# Mutating a minibinder against a CoA pyrophosphatase

The target is a CoA pyrophosphatase from Acidobacteriota.

Target sequence: MADSNLRVVGPGVPDAAAPLLPAMNSADIRRRLAGHEPRILPPAEFEASVAMVLRPSAAGPEALFIERARKPSDPWSGQMALPGGRHDETDRDLRHTAERETVEEVGLSLEGARLIGRLDDQAGQRAGQGRRLRIAAFVYEVDADTGNDLVVNYEVAEAFWVPLAWFEERSRVIDYRHPPSPEVSFPGVVVGDPDRHIVWGLTFRFLAAFFEILGRRFAAGG

Starting minibinder: MEIVEVDLPPEDVNDKEAIEKKINEELKKLLGLDDEPFGFRLPGYRVNDDGDITLRDPLNDDRFDDGDDDQIYVVVEKDKIKIIKRPPPQ

Structure prediction before any mutation:
Amino acid sequence: MADSNLRVVGPGVPDAAAPLLPAMNSADIRRRLAGHEPRILPPAEFEASVAMVLRPSAAGPEALFIERARKPSDPWSGQMALPGGRHDETDRDLRHTAERETVEEVGLSLEGARLIGRLDDQAGQRAGQGRRLRIAAFVYEVDADTGNDLVVNYEVAEAFWVPLAWFEERSRVIDYRHPPSPEVSFPGVVVGDPDRHIVWGLTFRFLAAFFEILGRRFAAGG
Amino acid sequence: MEIVEVDLPPEDVNDKEAIEKKINEELKKLLGLDDEPFGFRLPGYRVNDDGDITLRDPLNDDRFDDGDDDQIYVVVEKDKIKIIKRPPPQ
């Protein structure tokens, strides 16, 4: 039911007033992340991690996103996300979790990728269960020719690369209303099909944190 | 449903770190957590003309959401913080 109530700012109008910002480049991203000291939360009852995988391109750096497969039994399925998942007992650490899940979800090995940083941990809360979920995010860089042959698994509906510059475009920002919580709106960024490919919630917060590290405006906000 | 409203002192209205600290303090109280830090971070973006930010506890991911968790919304208004705790949708 989630997709029947999506909202999109503007009827697909191009961002004719696109900001005249300096182009992002991979060297600046690496330098900013190297200078960032991530806030690492204490261990939680549940542990998870995601991979923010960056690839250079002629139009600037891109990041890898997935659309989770829709499951009728789960109202939180079908969301835009970064590759990742829950820690399991075979993982050496949360970095291994992010790498293993990236292979499983989209068929992309990060063994040859450069780890260029870690974002601040995000937390969740499960009421009545005590300790919360901790979610780490690791930032990787792959070569420009990597990831053209992604193979998604049953948990992923689609995987694709999104130019990072799109998150600086105000025209992509919408007031998203998620059907299970119809009385509350959330900031979202449209990164593809305006009815399906909306970055909001957890992934939005990781992107916002990432852009803050870069010293760049995220979704034309302050 | 529980609602907590906390005024922001004038010196804190544009101080992202002070606002984050206050949100984390109130979330710890609301959720009955011990001394460990709650890692809530404000985004670097405001989405409406009044400067309000509507934030939600980020479990909009089926890999991390059990479906029965309480919903937590954080709204940062010009001069106050609202934290709203609601039961999960049915």

All structures and binding outcomes here are computational estimates, and none has been measured.

## Step 1: V47I, D70L and Y73I

The binder carrying V47I, D70L and Y73I is predicted to bind less well than the starting design, which we keep. Originally, binder V47 rests on target P187 and D70 on target A127, while Y73 hydrogen-bonds to target S181 and lies against V184 and F186. Isoleucine has neither tyrosine's ring nor its hydroxyl, a plausible cost, but the variant yields no reliable structure to check.

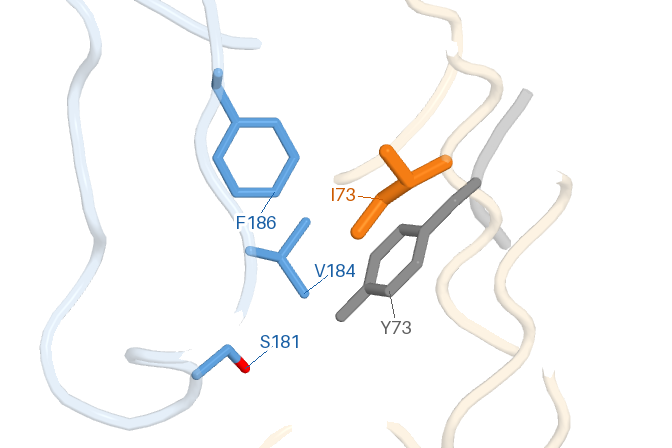
Y73I near target S181, V184 and F186, with the old side chain gray, the new one orange and target residues blue. Here and below, any dashes link polar atoms that lie close in one sampled model; a bond that most other predictions lack is treated as absent in the text.

## Step 2: D70A and I72T

For D70A with I72T, the prediction is impaired binding, so both are dropped. Binder D70 meets target A127, and strand residue I72 leans on target Q125. Smaller side chains may leave this target loop less well covered, though the new placement is uncertain.

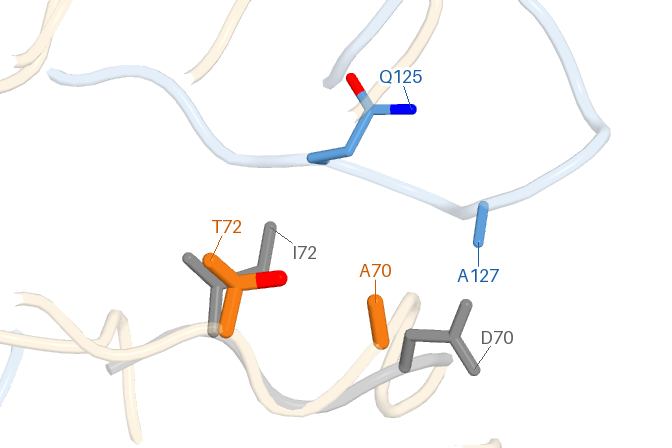
I72T and D70A, laid onto the earlier pose, with target Q125 and A127.

## Step 3: R56K and L59F

Within the binder, R56K and L59F decrease predicted affinity, and neither is kept. Binder R56 lies against target W76 and F186, and L59 against target G124. Lysine preserves the charge but loses arginine's flat end, while phenylalanine needs more room. With no dependable model of the complex, either could be responsible.

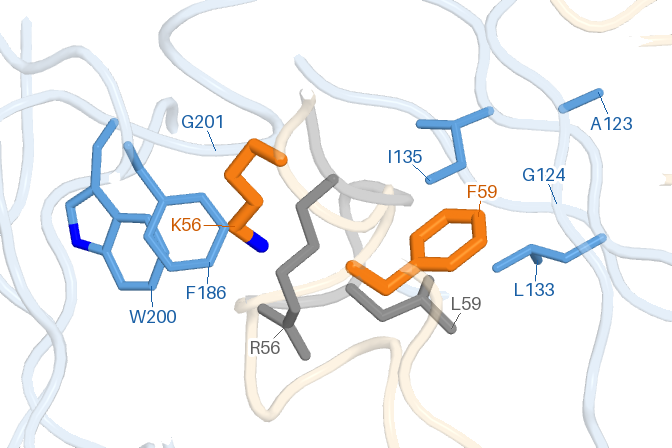
L59F and R56K with target A123, G124, L133, I135, F186, W200 and G201.

## Step 4: F64Y and K85M

With F64Y and K85M, the binder is expected to fall far short of the starting design. Binder F64 fills a largely hydrophobic pocket including target A48, V50, L133, I135 and L202, whereas K85 only grazes target A127. Burying a hydroxyl in that pocket is the likelier problem, although the variant's structure is unresolved and the mutations are not tested separately. We discard both.

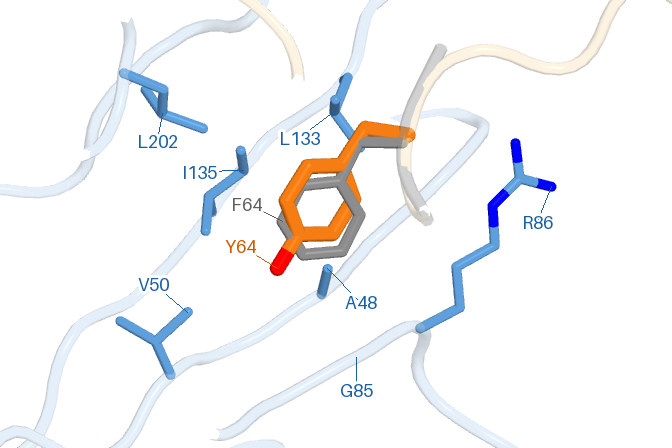
F64Y among target A48, V50, G85, R86, L133, I135 and L202.

## Step 5: N60A and R63D

N60A with R63D brings a probable large impairment in the model and is set aside. Binder N60 hydrogen-bonds to target Q79 and the backbone of W200 and L202. Binder R63 bonds to the backbone of target L82 and G84 and forms a salt bridge with E105. No trustworthy pose emerges, but alanine cannot make asparagine's side-chain bonds, and aspartate would repel target E105.

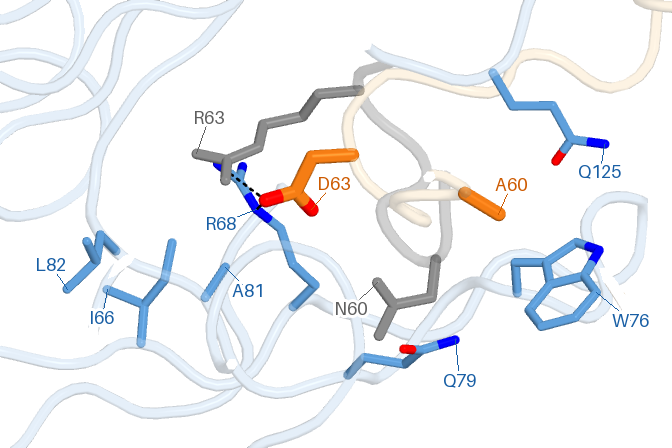
R63D and N60A with target I66, R68, W76, Q79, A81, L82 and Q125.

## Step 6: L59I and D69L

The L59I and D69L mutations increase predicted affinity, making this the best design so far. The binder shifts, and residue 59 moves from target G124 to I135, a hydrophobic partner suited to isoleucine. Binder L69 still lies against target R126 but gives up the salt bridge. Binder D68 and D70 gain backbone-to-backbone hydrogen bonds with target A127 and Q125, so the benefit may come from the new fit as a whole.

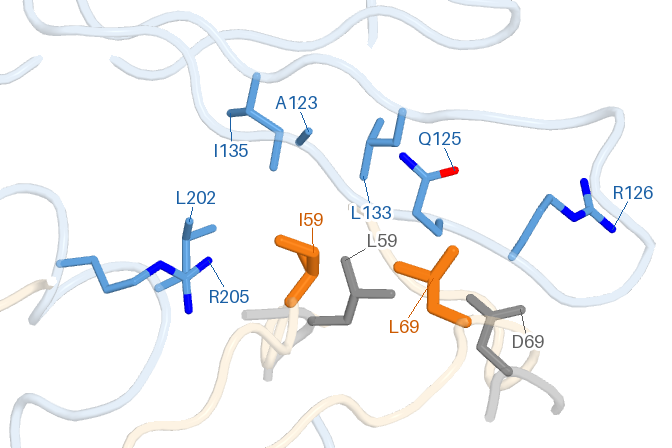
L59I and D69L with target A123, Q125, R126, L133, I135, L202 and R205.

## Step 7: P43A, D57V and L69D

The binder carrying P43A, D57V and L69D is predicted to outperform the best design so far, and replaces it. The pose shifts again. Binder residue 43 moves from target F204 to A208 and A209. Where D57 only brushed target R205, valine sets a nonpolar surface against both F204 and R205, in the same helix.

Restored binder D69 now hydrogen-bonds to the backbone of target A127 and G128, while I59 loses target I135. Both steps 6 and 7 succeed with opposite changes at position 69, so its value may depend on the accompanying mutations.

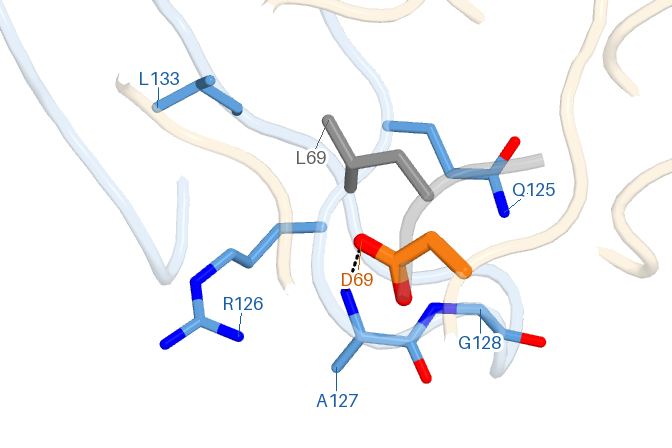
L69D with target Q125, R126, A127, G128 and L133.

## Step 8: G44N, N48D and D69G

For G44N, N48D and D69G, the forecast is a severe loss of binding, and none carries forward. Binder G44 and N48 hardly reach the target, while D69 holds the backbone of target A127 and G128. Removing that side chain could hurt, as could losing glycine's flexibility at 44. The complex is too uncertain to tell.

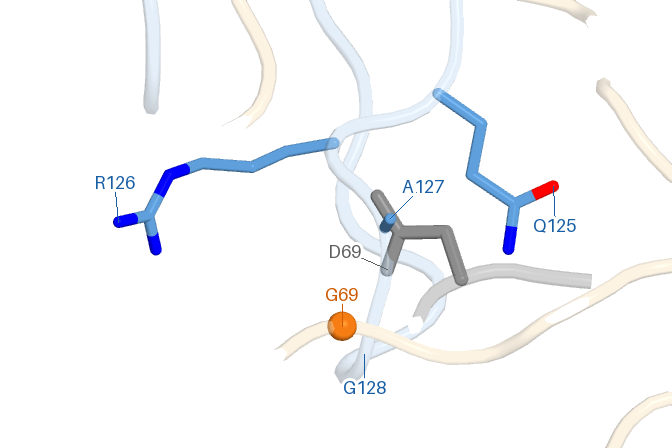
D69G with target Q125, R126, A127 and G128.

## Step 9: R46M, P58Y and D65N

Together, R46M, P58Y and D65N sharply decrease predicted affinity and are rejected. Binder R46 touches target G222, and D65 is marginal. Binder P58 nestles against target F186, W200 and G201, with its backbone bonded to R205. A bulky tyrosine may not fit there, although no reliable structure confirms this.

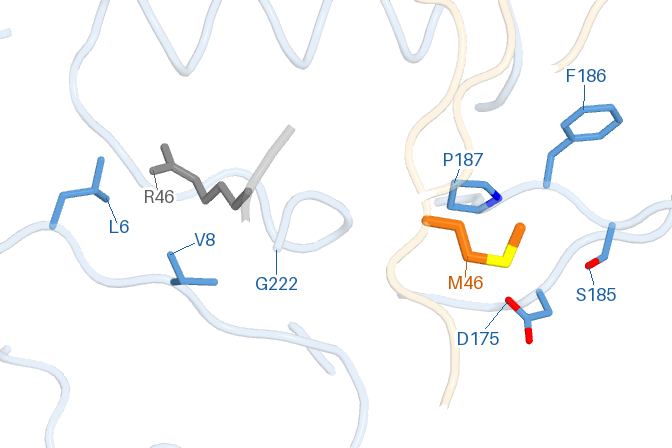
R46M, laid onto the earlier pose, with target L6, V8, D175, S185, F186, P187 and G222.

## Step 10: R41P and D61E

With R41P and D61E, the binder is expected to trail the best design so far by a wide margin, so we drop both. Residue 41 trades target R39 and D120 for Q122, and the longer E61 reaches hydrophobic target I135 as well as L202. Binder F38, F40 and V57 lose contacts. Proline may distort the loop, and glutamate may push charge into a nonpolar site.

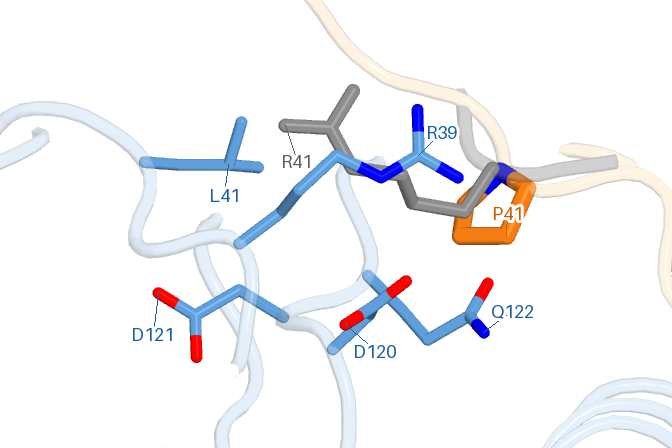
R41P with target R39, L41, D120, D121 and Q122.

## Step 11: L31D and D62N

L31D with D62N means a large predicted impairment, and the pair is discarded. Binder D31 gains a salt bridge with target R132, but loses leucine's contact with Q125 and a backbone bond to G130. Neutral binder N62 keeps target W76 while losing S77, Q79 and the salt bridge with R68. The new charge pair apparently cannot offset these losses.

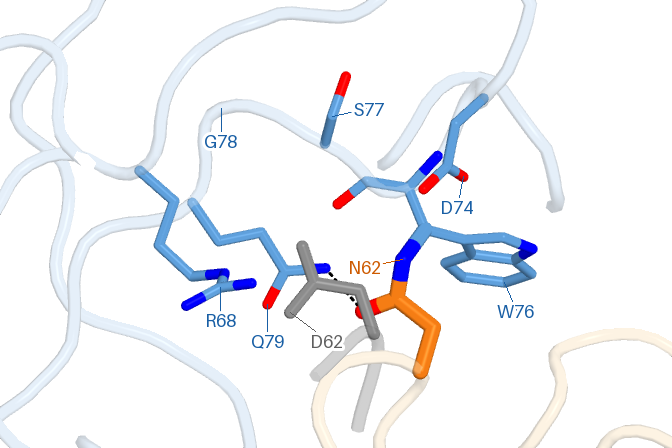
D62N with target R68, D74, W76, S77, G78 and Q79.

## Step 12: R41L and Q71M

The R41L and Q71M mutations greatly reduce computed affinity and are not kept. Binder R41 lies against target R39 and D120, while Q71 rests on target W76 and hydrogen-bonds to S181. Both replacements strip away polar groups, and no credible pose results. As in step 10, removing the like charge beside target R39 brings no evident relief.

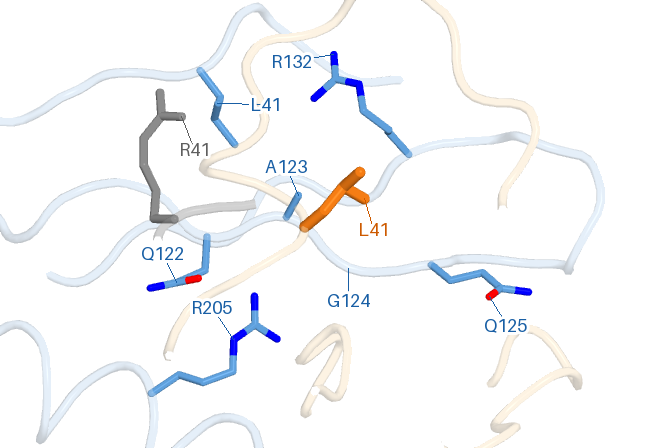
R41L, laid onto the earlier pose, with target L41, Q122, A123, G124, Q125, R132 and R205.

## Step 13: F38Y and D79N

The binder carrying F38Y and D79N is predicted to surpass the best design so far, and both carry forward. Binder Y38 keeps phenylalanine's contact with target A123 and adds a hydrogen bond to the G124 backbone. Binder Y45 also gains a hydrogen bond, to target E212. Residue 79 has no lasting target contact before or after, so the new hydroxyl is the likelier contributor. Unlike the one in step 4, it has an evident partner.

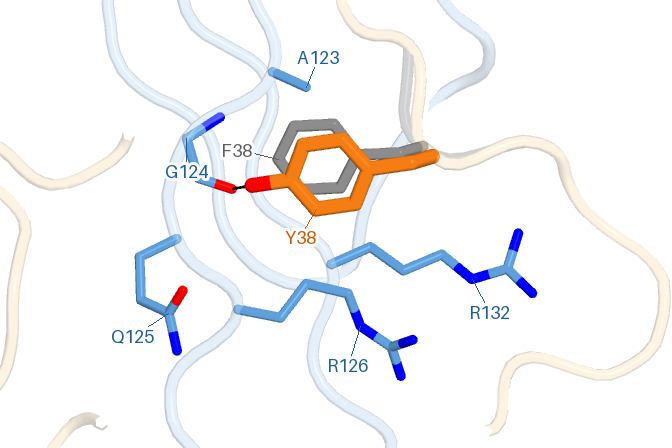
F38Y with target A123, G124, Q125, R126 and R132.

## Step 14: L33W, F40W and G44D

For L33W, F40W and G44D, the model indicates much weaker binding, and we keep none. Binder W33 newly reaches target Q125, but W40 loses even phenylalanine's faint contacts, and D44, like the glycine, only skims the target. The binder shifts, breaking the E20 salt bridge with target R39 and the Y45 bond to target E212. The added bulk may force a poorer fit despite some new contacts.

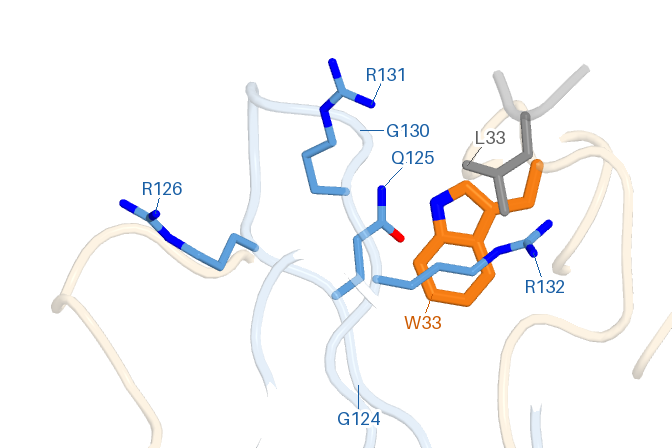
L33W with target G124, Q125, R126, G130, R131 and R132.

## Step 15: E36L and Q71R

Within the binder, E36L and Q71R cause a steep drop in predicted affinity and are rejected. Binder E36 forms a salt bridge with target R132, which leucine cannot do, and Q71 rests on target W76. The variant cannot be placed reliably, but a more positive binder plausibly suits this arginine-rich surface less well.

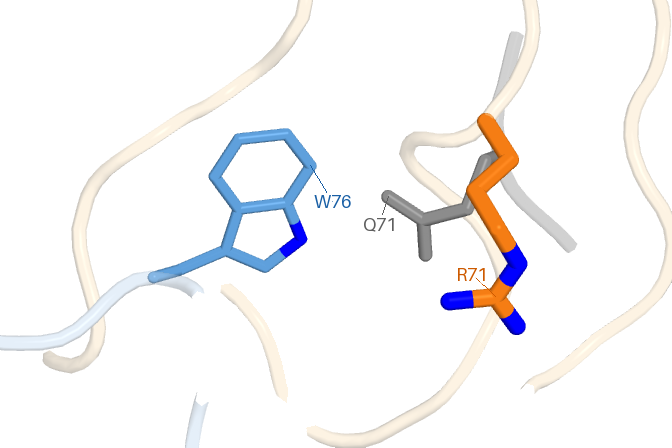
Q71R with target W76.

## Step 16: E20P and Y45N

With E20P and Y45N, the binder is expected to do far worse than the best design so far, which stays. Binder E20 pairs with target R39, and Y45 bonds to target E212. Proline removes the charge and may disrupt the binder's helix, while asparagine may be too short to reach. These remain inferences without a dependable structure.

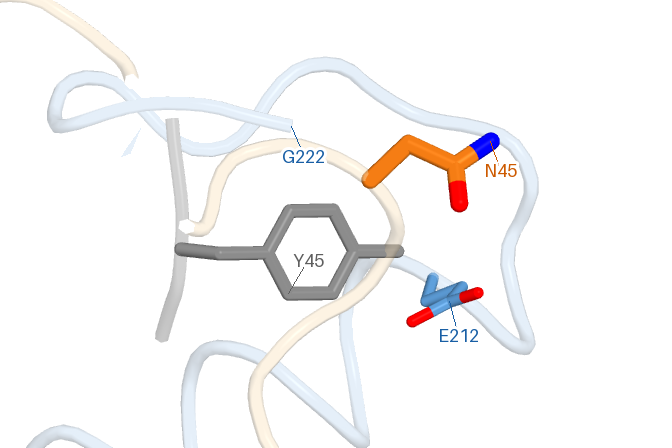
Y45N, laid onto the earlier pose, with target E212 and G222.

## Step 17: M1L and R46Q

M1L with R46Q is a probable wash in predicted binding, and is not adopted. Binder residue 1 still just grazes target E183, and Q46 touches target G221 as arginine did. Position 46 therefore seems not to need its charge.

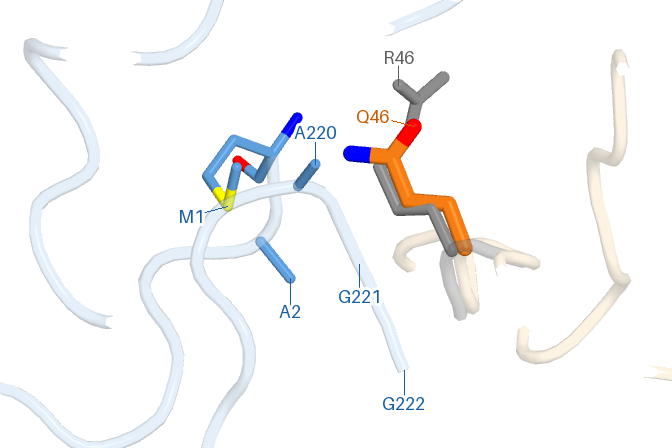
R46Q with target M1, A2, A220, G221 and G222.

## Step 18: A43P and P89K

The A43P and P89K mutations decrease predicted affinity, so both are dropped. Binder K89 keeps target W76 and gains a salt bridge with D74, but loses P180. Binder P43 moves from target R205 back to F204, and nearby Y45 loses its bond to target E212. This agrees with step 7 in favoring alanine at 43, though neither step isolates it.

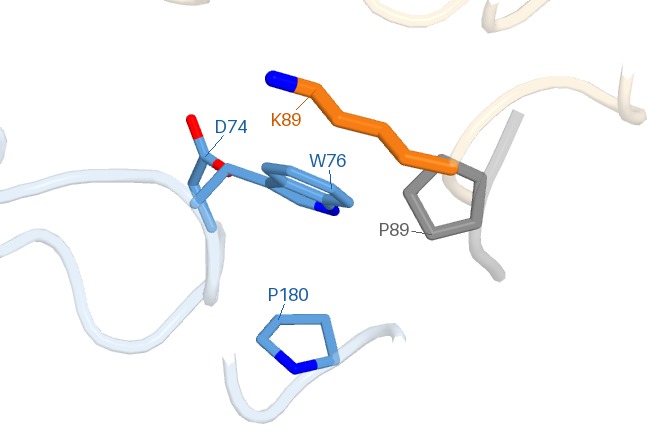
P89K with target D74, W76 and P180.

## The resulting design

The best design overall comes from step 13 and carries F38Y, P43A, D57V, L59I and D79N. It is predicted to bind far better than the starting design, with a confidently modelled interface.

Final sequence: MEIVEVDLPPEDVNDKEAIEKKINEELKKLLGLDDEPYGFRLAGYRVNDDGDITLRVPINDDRFDDGDDDQIYVVVEKNKIKIIKRPPPQ

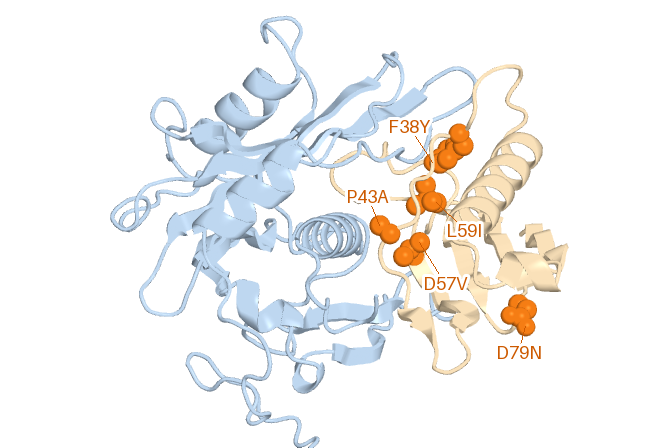
The final complex, with the target pale blue, the binder pale orange and side chains that differ from the start as orange spheres.

## What this target wants

Because mutations come in groups, individual preferences are inferred. The predictions favor keeping the binder's central stretch: compact P58 against target F186 and W200, D62 paired with target R68, R63 bonded to target backbone, and phenylalanine at 64 in the hydrophobic pocket. Binder N60 also seems worth preserving, although its early contacts do not all persist.

Around this core, they favor small nonpolar residues at binder positions 43 and 57 against target R205, and tyrosines at 38, 45 and 73, bonding to target G124, E212 and S181. Acidic binder residues at 20, 35 and 36 complement target R39 and R132. On the other flank, binder R56 and R86 pair with target D175 and E183, while Q71 and P89 rest on target W76.

The predictions disfavor extra bulk at binder positions 40, 44 and 58, proline at 20, 41 or 43, a hydroxyl at 64, and exchanging established polar contacts for nonpolar side chains at 36, 41 or 71. A new salt bridge is not expected to help if the surrounding fit suffers.